The starting design is an 80-residue helical minibinder directed at a HIRAN domain-containing protein from Corynebacterium hindlerae. Its second and fourth helices, with adjoining loops, lie across a surface of target strands and loops. All structures and outcomes described here are model predictions, plausible but untested by measurement.

Target sequence: MHIYQVNQSDRFEVIIVGDEFCAETVSLIQSDQFWVALIPEPDHPEDSHAVSVRFRGQCIGYLSAYRAHQYLPEILAIIASGRVPFVRAAMTKLSPTSQDIYLALPQPGLLLRGDIPPAHPGFRPPPMFGRPLMA

Starting sequence: MKTLQEKFDEIVKNSKSKKEVALKGSKIFAEYLEEQYGVKVDGSNFEDKLDELIKLMEKGEIDYNLDDFELGFIQIFYRN

Residues belong to the binder unless assigned to the target. Tyr37 in the second helix rests against target Ala37, Gly57, Val84 and Phe86, and the following loop pairs its backbone with target Met1. In the fourth helix, Asp67 and Glu70 form salt bridges with target Arg56, while Leu71 and Ile74 lie against target Trp35. Each step modifies the parent sequence, meaning the best design so far.

The first step puts tryptophan in place of Leu66 and glutamine in place of Leu71. Predicted binding is greatly reduced. Leu66 had touched target Arg56, and Leu71 target Phe34 and Trp35, but the variant has no reliable placement. Added bulk at 66 or polarity against the aromatic residues could be responsible.

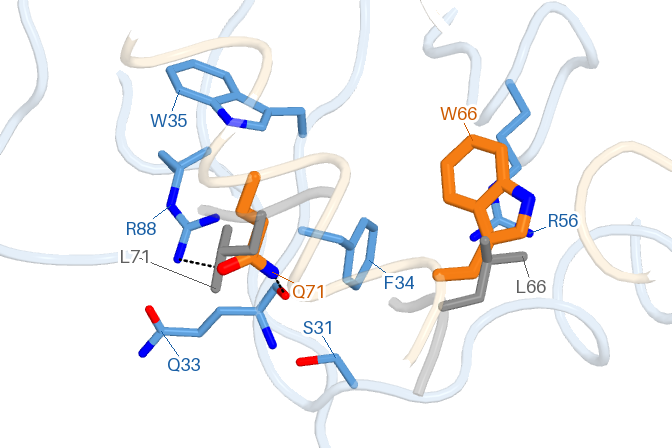
Gln71 and Trp66 near target Trp35 and Arg56, with old side chains gray, new ones orange and target residues blue. In every panel, a dashed line is a polar contact in that particular model; the text follows the consensus of the predictions, so the two can differ.

With aspartate in place of Glu70, glutamate in place of Tyr78 and alanine in place of Asn80, the design is a far poorer predicted binder. Asp70 keeps the salt bridge to target Arg56 but loses the packing, and Ala80 gives up contact with target Tyr4 and Gln5. A new salt bridge from Glu78 to target Arg113 apparently does not compensate.

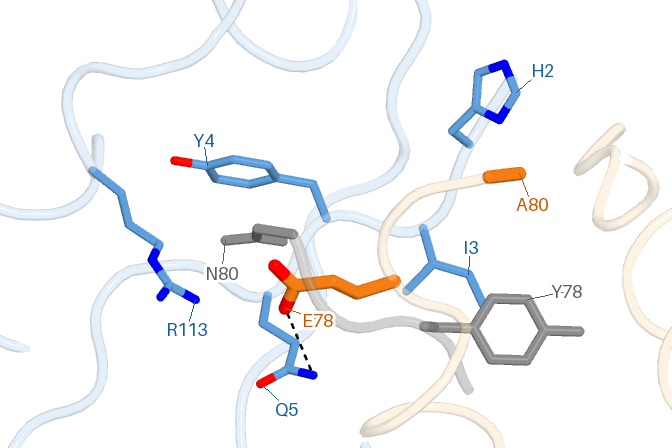
Glu78 and Ala80 with target Ile3, Tyr4, Gln5 and Arg113.

Next come leucine in place of Ile28, phenylalanine in place of Tyr32, alanine in place of Gly38 and glycine in place of Gln75. Predicted binding is improved, and this becomes the parent sequence. Phe32 still leans on target Arg56 without the tyrosine's hydrogen bond, and Ala38 retains the backbone bond to target Met1. Positions 28 and 75 make little or no contact, so the interface offers no clear explanation.

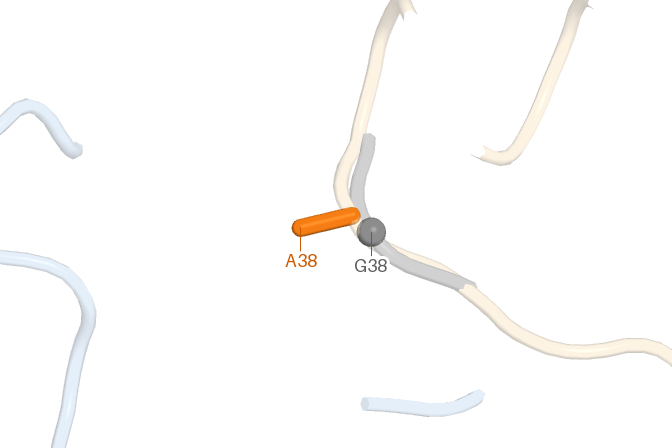
Alanine in place of Gly38, with no target residue close enough to be drawn.

A variant with asparagine in place of Gln36, tyrosine in place of Asp67 and isoleucine in place of Leu71 is predicted to bind much worse. The model cannot place it with confidence. Tyrosine removes the charge that paired with target Arg56, and isoleucine, branched near the backbone, may fit poorly against target Trp35.

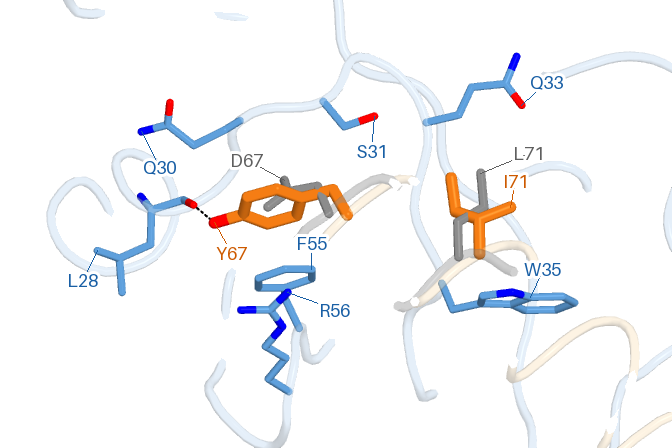
Tyr67 and Ile71 near target Gln30, Ser31, Trp35 and Arg56.

Tyrosine in place of Phe32, glutamate in place of Asp68 and asparagine in place of Gly75 have a negative predicted effect. Tyr32 regains its hydrogen bond to the backbone of target Arg56 and Asn75 adds one to target Trp35, while Ile74 loses touch with target Phe86. Extra hydrogen bonds may not repay the loss of nonpolar contact.

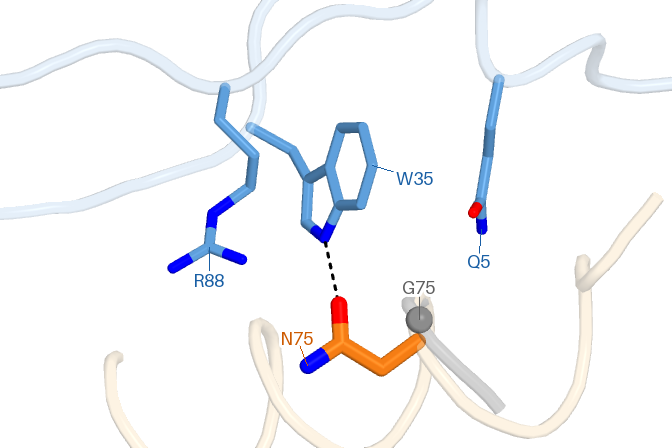
Asn75 with target Gln5, Trp35 and Arg88.

The sixth step, with tyrosine in place of Leu66 and phenylalanine in place of Ile74, underperforms badly in silico. No dependable complex emerges. Ile74 had nestled against target Trp35 and Phe86, and rings may be too bulky there or at 66, beside target Arg56.

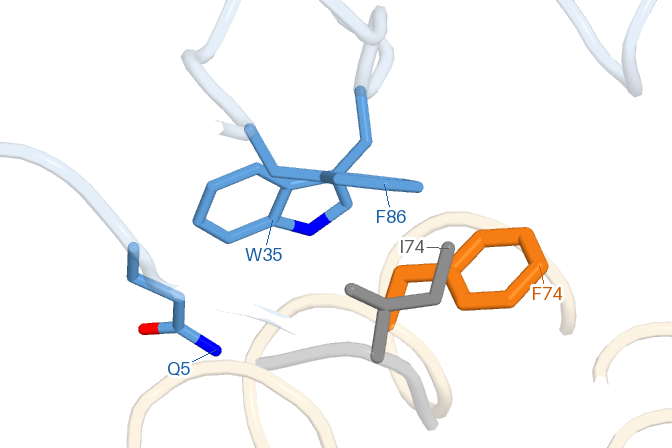
Phe74, overlaid on the parent's pose, with target Gln5, Trp35 and Phe86.

Glutamate in place of Asp67, valine in place of Leu71, threonine in place of Ile74 and proline in place of Asn80 sharply reduce predicted binding. The binding position becomes uncertain. All four original residues touched the target, and the replacements at 71 and 74 offer less hydrocarbon to target Trp35, though the cause cannot be singled out.

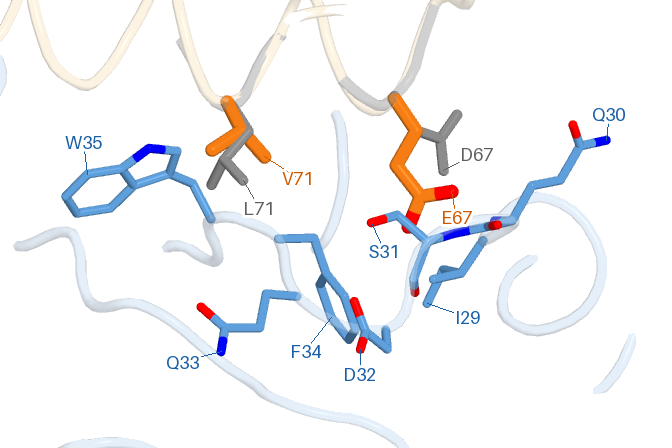
Glu67 and Val71, overlaid on the parent's pose, near target Gln30, Ser31, Phe34 and Trp35.

Leucine in place of Val41 and phenylalanine in place of Leu71 give a better predicted binder, and both changes are carried forward. Phe71 keeps the contacts with target Gln33, Phe34 and Trp35 and also reaches target Arg88. A flat ring suits aromatic and arginine neighbors, which may explain the gain, although Leu41, out of contact, could contribute indirectly.

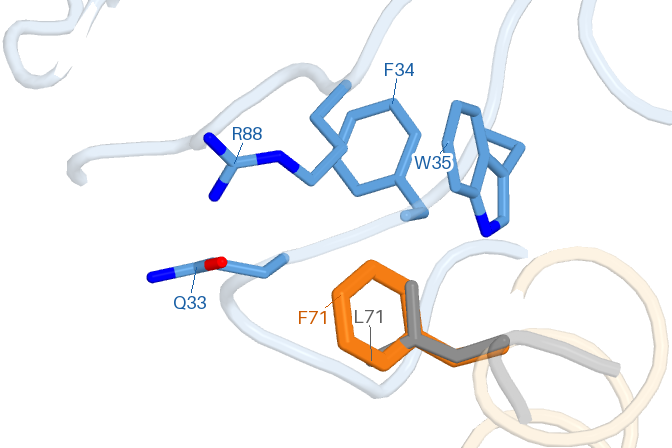
Phe71 with target Gln33, Phe34, Trp35 and Arg88.

The next variant has aspartate in place of Lys40, phenylalanine in place of Glu70, isoleucine in place of Phe71 and phenylalanine in place of Tyr78. Its predicted effect is strongly negative, and its placement is unreliable. The changes remove both an acid that paired with target Arg56 and the ring beside target Trp35, either of which could matter.

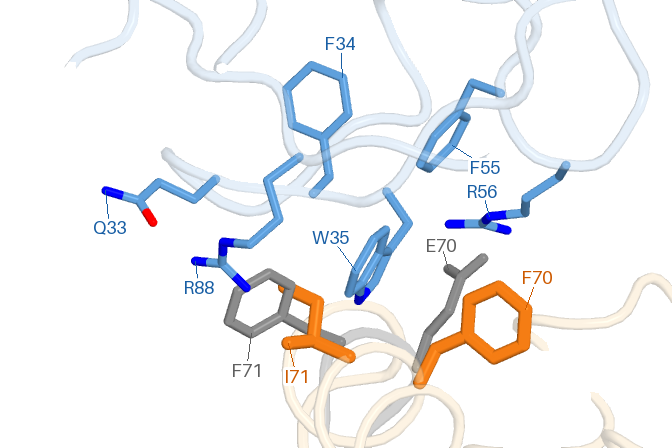
Ile71 and Phe70 near target Trp35, Arg56 and Arg88.

With glycine in place of Ala38 and aspartate in place of Gly43, predicted binding is essentially unchanged, and the parent sequence is kept. Gly38 loses the backbone bond to target Met1, while position 43 stays clear of the target. That bond thus appears dispensable here.

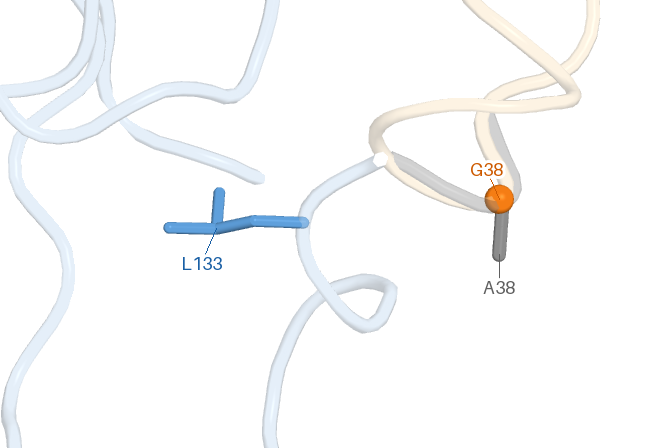
Glycine in place of Ala38, with target Leu133.

Methionine in place of Tyr37 and leucine in place of Val39 make a much poorer predicted binder. The model finds no convincing arrangement. Methionine cannot reproduce the tyrosine's broad ring against target Phe86, and leucine may crowd the spot where Val39 met target Met1, His2, Ile3 and Val84.

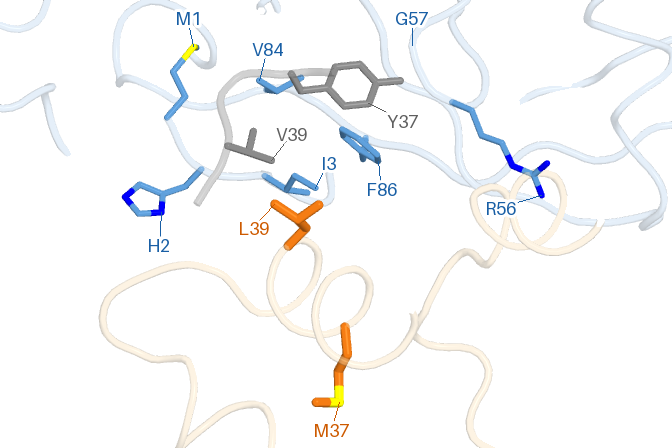
Met37 and Leu39, overlaid on the parent's pose, near target Ile3, Gly57, Val84 and Phe86.

The twelfth step places leucine in place of Phe29, aspartate in place of Glu35 and asparagine in place of Gly72. It outperforms the parent sequence in silico and replaces it. None of these helical positions holds a lasting target contact before or after, so the contacts leave the gain unexplained.

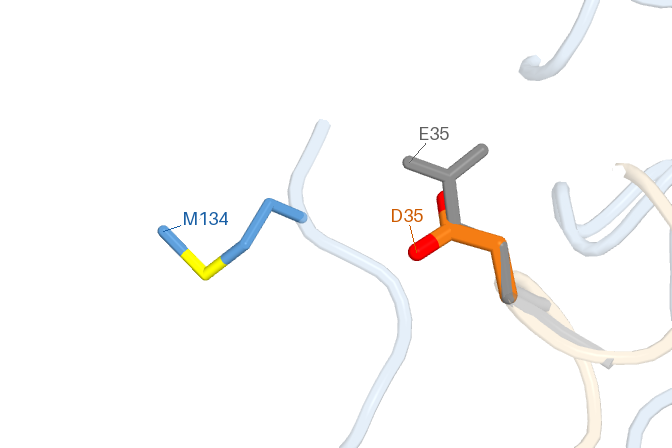
Asp35 with target Met134.

Given tyrosine in place of Leu4 and leucine in place of Glu70, the design is predicted to bind far worse. Both original residues touched target Arg56. Tyr4, in the binder's first helix, no longer does, and Leu70 keeps the packing but cannot form the salt bridge. Together with the aspartate variant, this suggests that position 70 needs both length and charge.

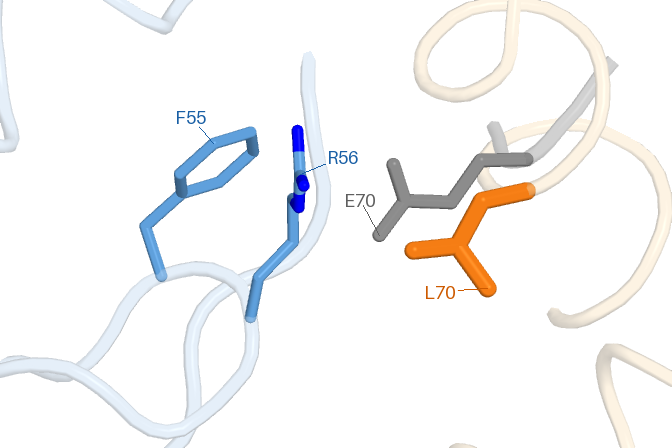
Leu70 with target Phe55 and Arg56.

Phenylalanine in place of Leu33 and histidine in place of Tyr37 greatly reduce predicted binding. Phe33 makes no stable contact. His37 still reaches target Gly57 and Phe86 but loses target Ala37, Val84 and the backbone bond to target Arg54, so the smaller ring probably underfills the site.

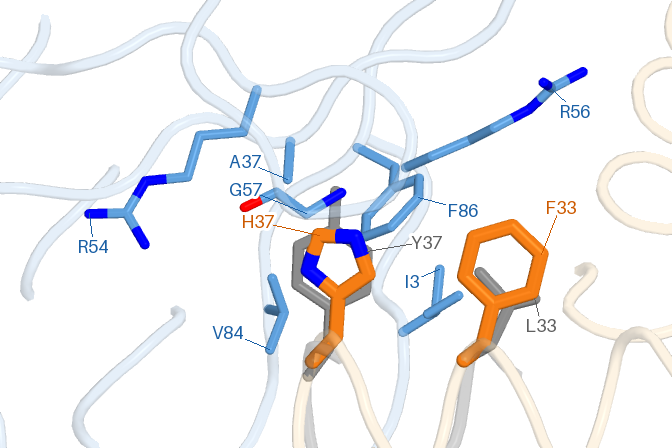
His37 and Phe33 near target Ile3, Gly57, Val84 and Phe86.

A design with methionine in place of Phe32, glutamate in place of Tyr37, asparagine in place of Asp67 and aspartate in place of Ile74 underperforms severely in silico. It has no trustworthy docked position. Acids replace residues that lay against target Phe86, where burying charge is likely costly, and Asn67 cannot make a salt bridge to target Arg56.

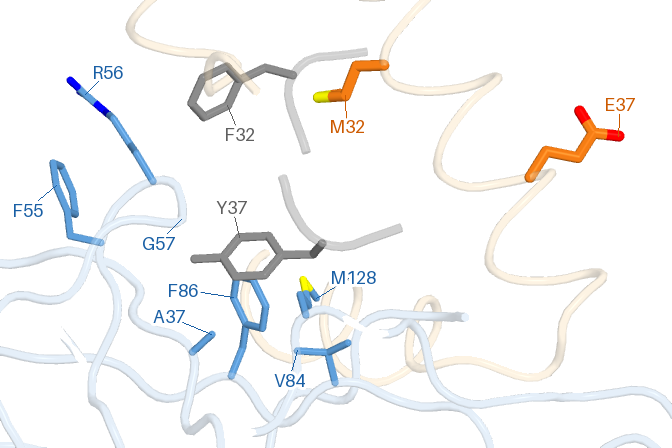
Glu37 and Met32, overlaid on the parent's pose, near target Arg56, Gly57 and Phe86.

For glutamate in place of Leu4, threonine in place of Ile74 and tyrosine in place of Gly75, the predicted effect is strongly negative. Glu4 loses contact with target Arg56 despite its complementary charge. Thr74 retains the isoleucine's partners and Tyr75 adds contact with target Gln5 and Trp35, so the size of the drop is hard to explain.

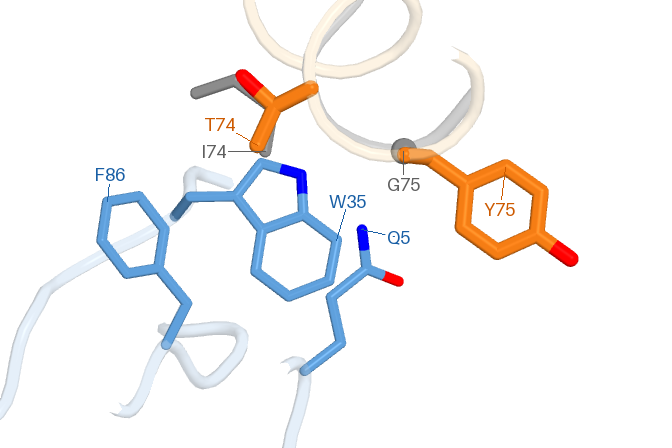
Thr74 and Tyr75 with target Gln5, Trp35 and Phe86.

Tryptophan in place of Leu4, aspartate in place of Gln36, methionine in place of Ala38 and lysine in place of Asn80 yield a far poorer predicted binder. The first three keep their target partners, although Phe32 comes away from target Arg56. Lys80 trades contact with target Tyr4 and Gln5 for a position near target Arg113, where like charges probably repel.

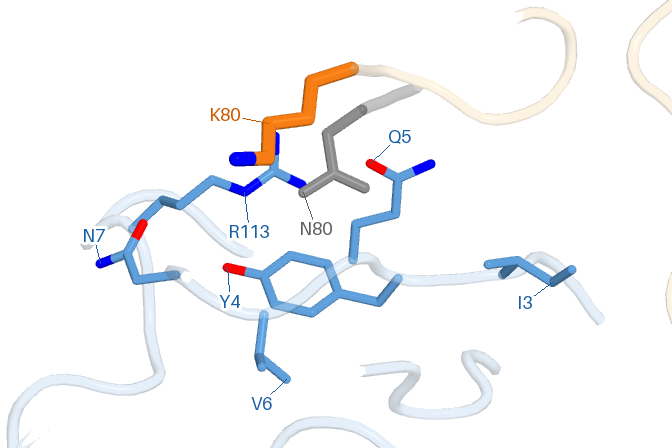
Lys80 with target Tyr4, Gln5 and Arg113.

The best design overall comes from the twelfth step and combines its changes with those of the third and eighth. It is predicted to bind far better than the starting design, with a confidently modelled interface.

Final sequence: MKTLQEKFDEIVKNSKSKKEVALKGSKLLAEFLEDQYAVKLDGSNFEDKLDELIKLMEKGEIDYNLDDFEFNFIGIFYRN

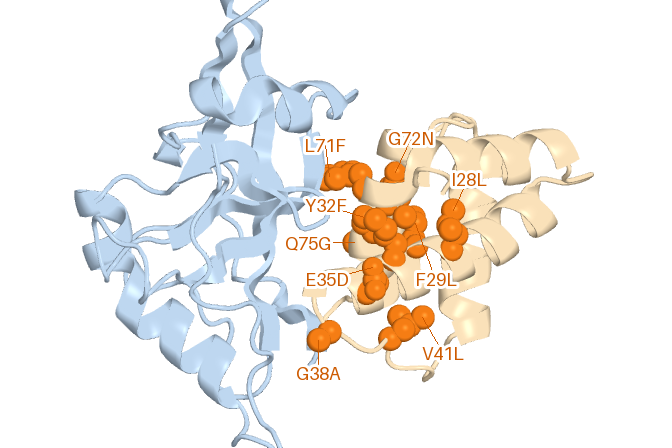
The final complex, with the target pale blue, the binder pale orange and side chains that differ from the start as orange spheres.

Because changes always came in groups, the preferences at single positions are inferences. The predictions favor tyrosine at 37, packing against target Val84 and Phe86 and hydrogen bonding to nearby backbone, and an aromatic ring at 71 with isoleucine at 74 against target Trp35. Around target Arg56 they favor the acids Asp67 and Glu70, accompanied by nonpolar Leu4, Phe32 and Leu66. Along the target's N-terminal segment they favor compact Val39, backbone pairing from Lys40, and Tyr78 and Asn80 near target Gln5.

The predictions disfavor replacing Tyr37, polar or beta-branched side chains at 71, polar or bulkier ones at 74, large rings at 4 and 66, loss of either acid beside target Arg56, and positive charge near target Arg113.